# Designing a minibinder for a Fimbriiglobus ruber protein

The target is the carboxypeptidase regulatory-like domain-containing protein of Fimbriiglobus ruber.

Target sequence: MIPLLGCFVLFASLSGGCERVNRLKVYPVRGEVTVDGKPAAGARIFFHPEANLADPRALRPIAIVEADGSFRLTTYLANDGAPAGEYVVTVTWPTKAGADEEISGDRLKYAYADAKKSKLRVTVKAGNNDLEPFRLK

Starting binder, the first template: SWYRDVLEVLEEAIDWAEERDEHSRRALEEFKRLIEELAGDRDFSEEEKRRILRAMRRHLKRNGFSEVMILNIVSKLQ

All structures and binding outcomes here are computer predictions, not measurements.

## 1. Leu71Tyr

Would dropping Leu71Tyr mean missing a better binder? No, predicted binding falls sharply. Leu71, in the binder's fourth helix, rests against the target's strand residues Arg44, Phe46, Ile62 and Ile64. Tyrosine leaves no reliable binding arrangement, perhaps because its bulky ring and hydroxyl fit this largely hydrophobic patch poorly.

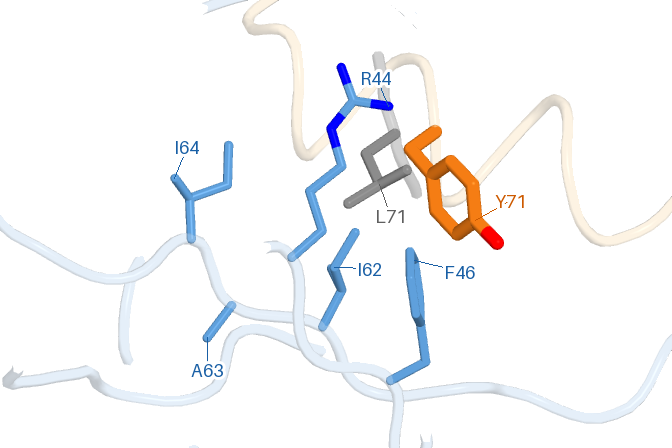
Leu71Tyr beside target Arg44, Phe46, Ile62 and Ile64, with the old side chain gray, the new one orange and target residues blue. Only one of the repeated predictions is pictured each time, with dashes for its possible hydrogen bonds; the text goes by what most predictions agree on, which may be fewer bonds.

## 2. Glu19Ser

What is the predicted verdict on Glu19Ser? Neutral, so the template stays. This binder loop position loses its salt bridge to target Arg23, while the binder shifts and its Met69 meets target Leu77. The bridge may be dispensable, or the new contact may compensate.

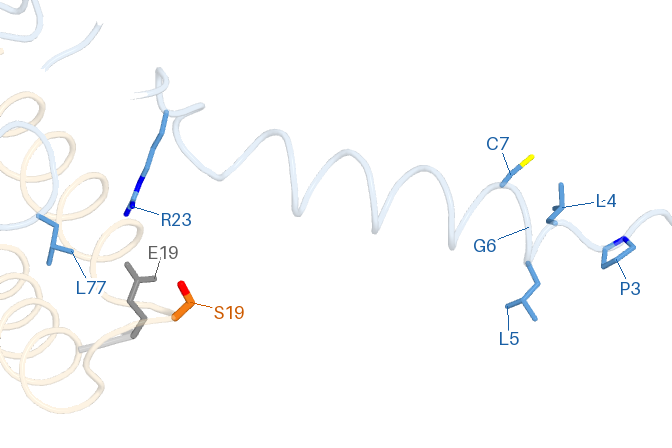
Glu19Ser with target Arg23 and Leu77.

## 3. Arg54Asn

Is Arg54Asn predicted to be the better binder? No, it is comparable and is not kept. In the third helix, a salt bridge to target Glu102 gives way to glancing contact with that acidic loop. Binder Asn72 gains a hydrogen bond to the target's Thr75 backbone, possibly offsetting the loss.

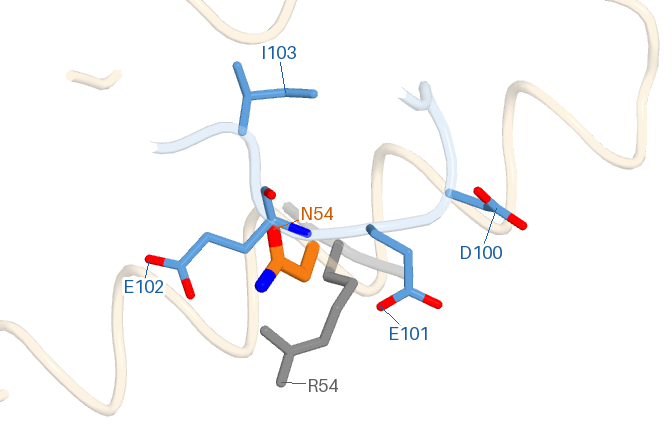
Arg54Asn with target Glu101, Glu102 and Ile103.

## 4. Ser75Thr

Would leaving out Ser75Thr sacrifice an improvement? No, predicted binding declines. Both residues at this fourth-helix position touch target Phe46 and make a backbone hydrogen bond with target Arg60. The binder shifts, perhaps to accommodate the extra methyl group, but gains contacts elsewhere, so the contacts do not explain the decline.

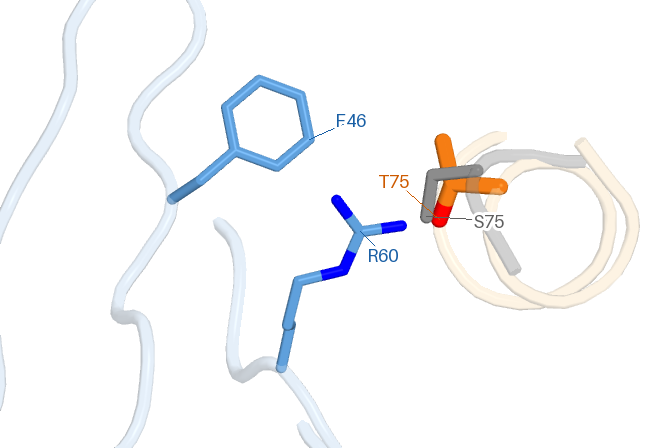
Ser75Thr with target Phe46 and Arg60.

## 5. Asn72Phe

How does Asn72Phe fare in the prediction? It is strongly detrimental. Asn72, in the fourth helix, lies against target Ile62, and with phenylalanine no convincing complex forms. The ring may be too large, and it cannot hydrogen bond to the nearby target backbone.

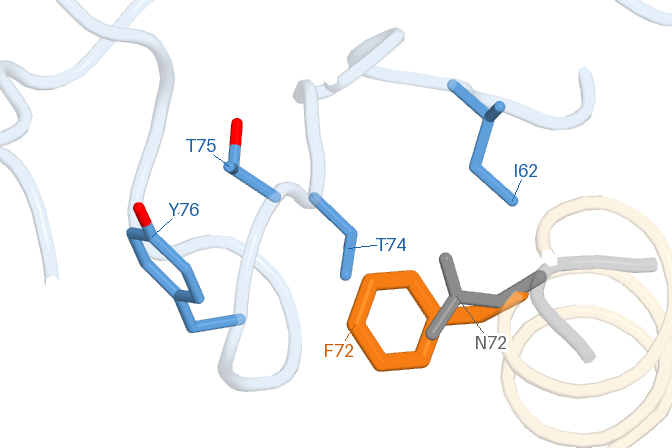
Asn72Phe with target Ile62, Thr74, Thr75 and Tyr76.

## 6. Asn72Glu

Is Asn72Glu expected to outperform the template? No, it is predicted to be far worse. Glutamate also leaves the binder's placement uncertain, and may bury a charge beside target Ile62. Together, the two replacements suggest that this site favors a compact, neutral side chain that can donate hydrogen bonds.

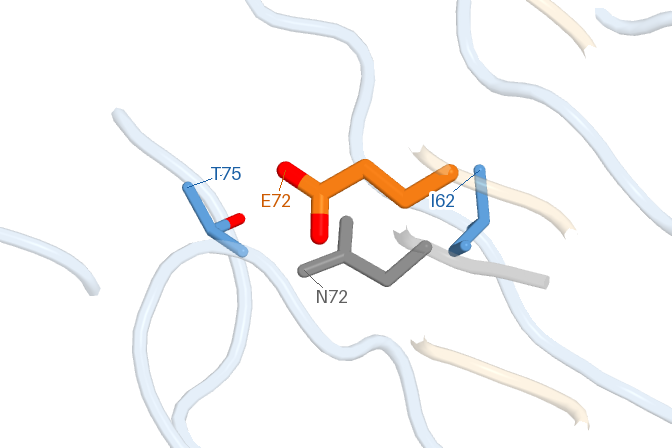
Asn72Glu with target Ile62 and Thr75.

## 7. Lys76Tyr

Would dropping Lys76Tyr mean missing a better binder? Yes, predicted binding improves, and this variant becomes the template. Near the end of the fourth helix, lysine only grazes target Arg60, whereas tyrosine settles against it as the binder shifts. An aromatic ring probably suits arginine better than another positive charge does.

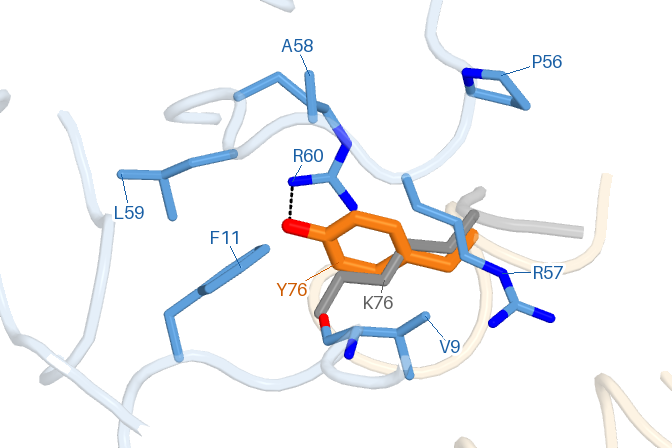
Lys76Tyr with the target loop from Pro56 to Arg60.

## 8. Glu67Leu

What is the predicted verdict on Glu67Leu? Strongly detrimental. Glu67, in the fourth helix, forms a salt bridge with target Arg44 and touches target Ile64, though it also lies near the target's acidic Glu101. Leucine yields no dependable complex, suggesting that this charged neighborhood favors a polar side chain.

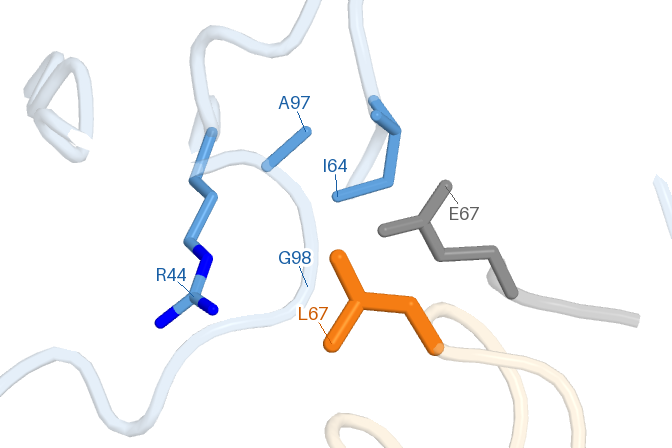
Glu67Leu with target Arg44 and Ile64.

## 9. Val68Ile

Is Val68Ile predicted to be the better binder? Yes, and it is carried forward. In the template, this fourth-helix valine only brushes the target, while isoleucine nestles against target Ile62, Ala63, Ile64 and Thr74. The added carbon plausibly fills a hydrophobic gap. The binder also shifts, restoring its Arg54 salt bridge to target Glu102.

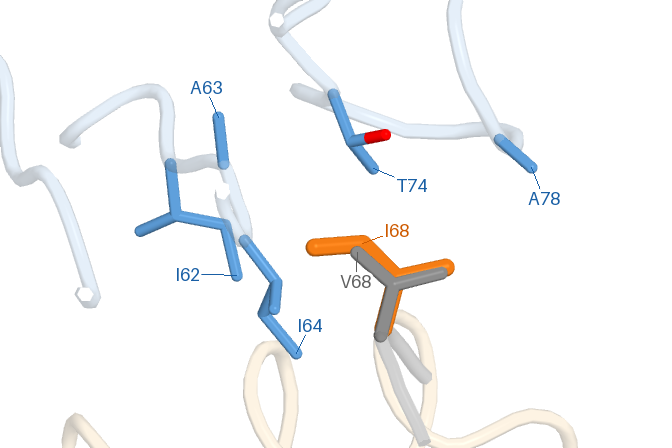
Val68Ile with target Ile62, Ala63, Ile64 and Thr74.

## 10. Glu12His

Would setting aside Glu12His forfeit a gain? No, predicted binding weakens. Glu12, in the first helix, lightly contacts target Arg57, and histidine has no lasting partner. The binder shifts and its Glu19 pairs with target Arg23. Lost charge attraction to Arg57 could matter, but such a faint contact is weak evidence.

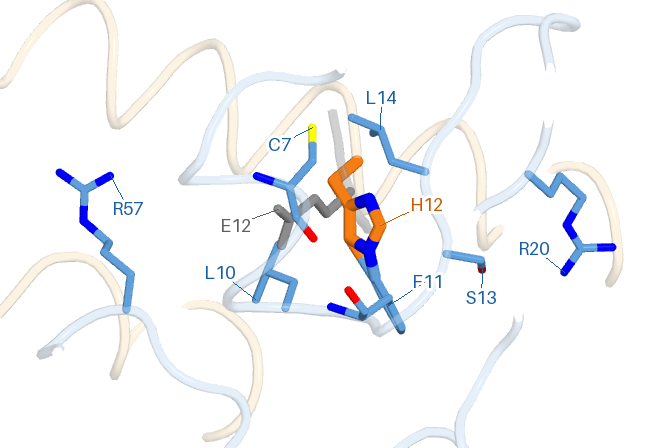
Glu12His with target Arg20 and Arg57.

## 11. Ile68Phe

How does the prediction rate Ile68Phe? As strongly detrimental. Isoleucine's fit against target Ile62, Ala63, Ile64 and Thr74 gives way to an uncertain binding arrangement. Phenylalanine is hydrophobic too, so the likely problem is the size and rigidity of its ring.

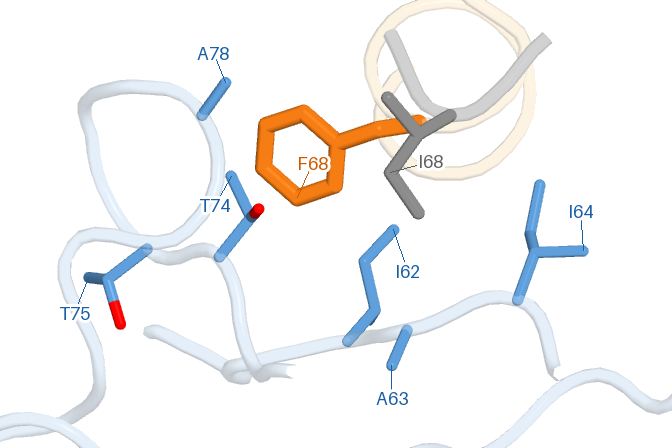
Ile68Phe with target Ile62, Ala63, Ile64 and Thr74.

## 12. Met69Leu

Is Met69Leu expected to bind better than the template? No, it is predicted to be worse. This fourth-helix methionine skims target Thr74, Tyr76 and Ala78, while leucine keeps no stable contact. The binder shifts and its Asn72 loses the hydrogen bond to the target's Thr75 backbone. Methionine's flexible reach may help seat the helix.

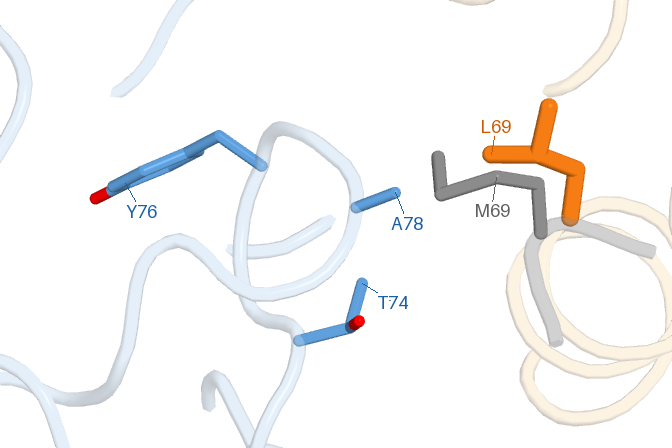
Met69Leu with target Thr74, Tyr76 and Ala78.

## 13. Ile68Gly

Would dropping Ile68Gly mean missing a better binder? No, predicted binding drops steeply, and no reliable complex emerges. Glycine removes the side chain that meets target Ile62 through Ile64 and may loosen the helix. With valine, phenylalanine and glycine all trailing isoleucine, the site appears to select for a close fit.

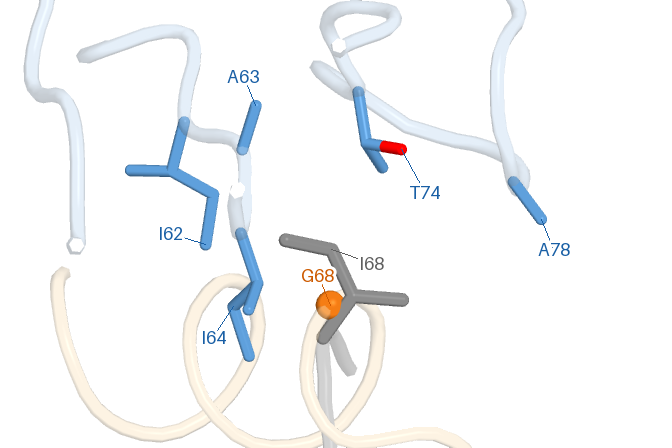
Ile68Gly with target Ile62, Ala63, Ile64 and Thr74.

## 14. Gln78Tyr

What is the predicted verdict on Gln78Tyr? Neutral, and the template stays. The binder's terminal glutamine has no consistent partner, and tyrosine merely brushes target Arg44. A ring at this loose end probably buries too little surface to matter.

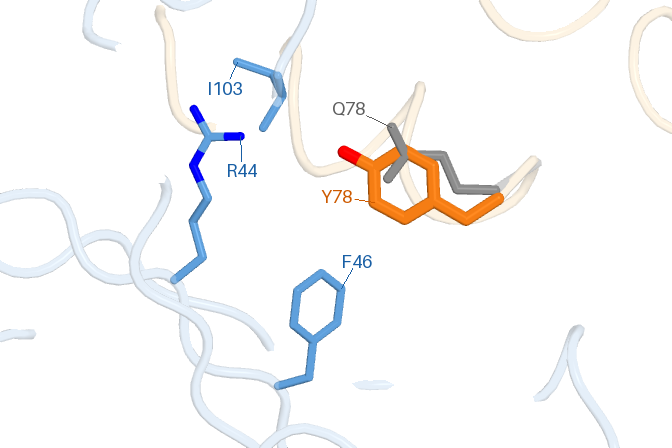
Gln78Tyr with target Arg44, Phe46 and Ile103.

## 15. Arg20Ser

Is Arg20Ser predicted to be the better binder? Yes, by a wide margin, and it becomes the template. The binder's loop arginine sits near target Arg23, while serine makes no lasting contact, so relief of charge repulsion is the likely benefit. Elsewhere, binder Met69 gains contact with target Leu77, and binder Trp16 stops resting against target Arg23.

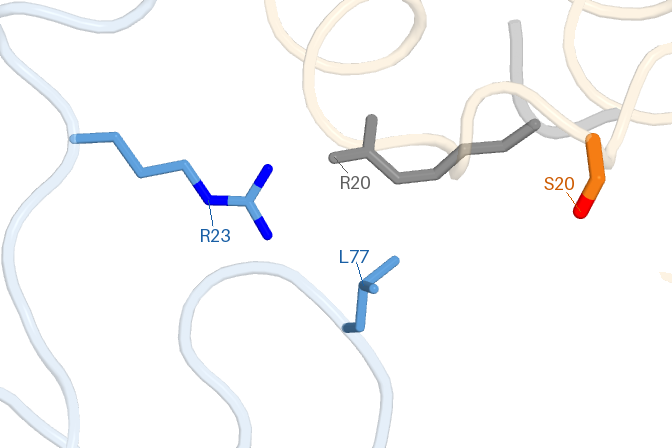
Arg20Ser with target Arg23 and Leu77.

## 16. Glu8Ala

Would leaving out Glu8Ala sacrifice an improvement? No, predicted binding is about the same. This first-helix glutamate only grazes target Arg57 in the template, and alanine loses that touch. Binder Glu67 also loses its salt bridge to target Arg44, suggesting that neither interaction is essential here.

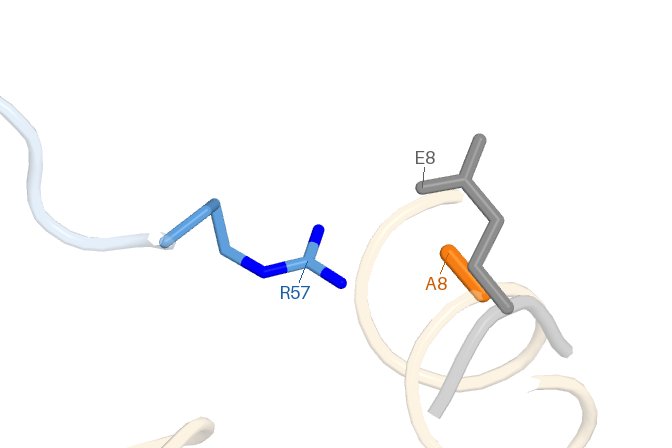
Glu8Ala with target Arg57.

## 17. Tyr76Trp

How does Tyr76Trp fare in the prediction? It is strongly detrimental. The binder's tyrosine both leans on target Arg60 and hydrogen bonds to it. Tryptophan spreads across target Pro56, Arg57, Ala58 and Arg60 but loses that bond.

Binder Glu18 gains a salt bridge to target Arg23, yet binder Trp16 and Met69 lose their hold on the target's Tyr76 to Ala78 loop. The larger ring may gain local contact at the expense of the overall fit.

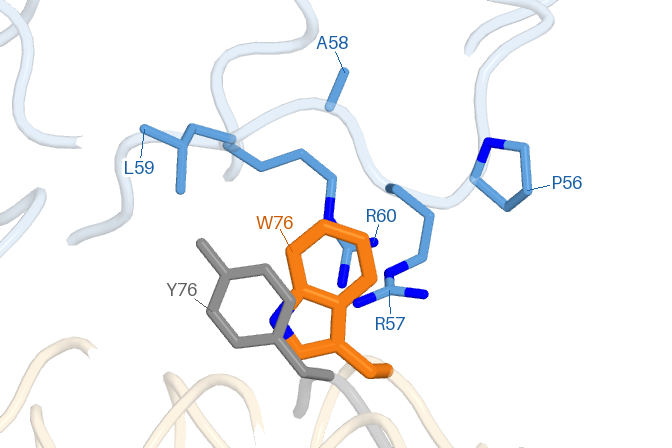
Tyr76Trp with target Pro56, Arg57, Ala58 and Arg60.

## 18. Ala17Gln

Is Ala17Gln expected to outperform the template? Yes, predicted binding improves, and the change is kept. Both residues at this loop position only skim target Arg20 and Leu77, so the effect may be indirect. Binder Ile68 reaches target Ala78, and binder Asn72 gains a hydrogen bond to the target's Tyr76 backbone, although the salt bridge from binder Glu67 to target Arg44 is lost.

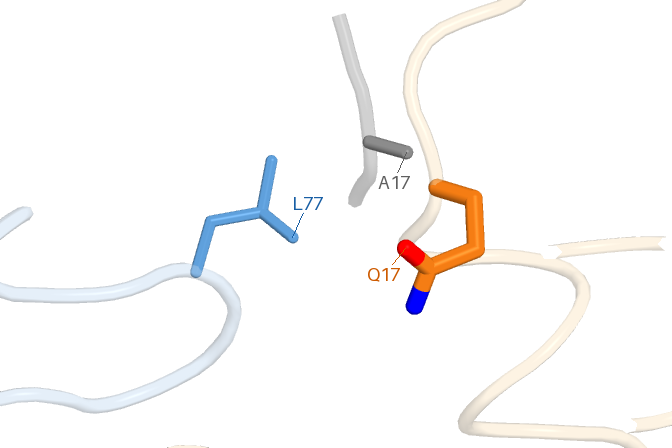
Ala17Gln with target Leu77.

## The resulting design

The best design combines Lys76Tyr, Val68Ile, Arg20Ser and Ala17Gln. It has a confidently modelled interface and is predicted to bind far better than the starting binder.

Final sequence: SWYRDVLEVLEEAIDWQEESDEHSRRALEEFKRLIEELAGDRDFSEEEKRRILRAMRRHLKRNGFSEIMILNIVSYLQ

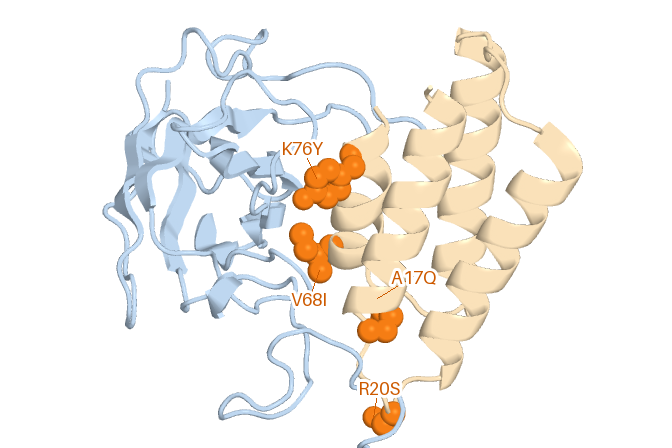
The final complex, with the target pale blue, the binder pale orange and side chains that differ from the start as orange spheres.

## What this target wants

The predictions favor an interface carried by the binder's fourth helix. Medium-sized aliphatic side chains, Ile68 and Leu71, cover the target's strand surface around Ile62 and Ile64, while flexible Met69 meets its Tyr76 to Ala78 loop. Compact, neutral Asn72 hydrogen bonds to that loop's backbone. Small Ser75 fits beside target Phe46, and binder Tyr76 offers target Arg60 both a ring and hydrogen bonding.

Around the edge, the predictions favor glutamine at binder position 17 and no positive charge at 20, near target Arg23. They also favor keeping Glu12 and Glu67, although Glu67's salt bridge is not essential. The charges at 8, 19 and 54 appear individually expendable.

The changes to avoid are aromatic rings at 68, 71 or 72, glycine at 68, leucine at 67 or 69, glutamate at 72, threonine at 75 and tryptophan at 76. Overall, the predictions reward a close fit over added bulk.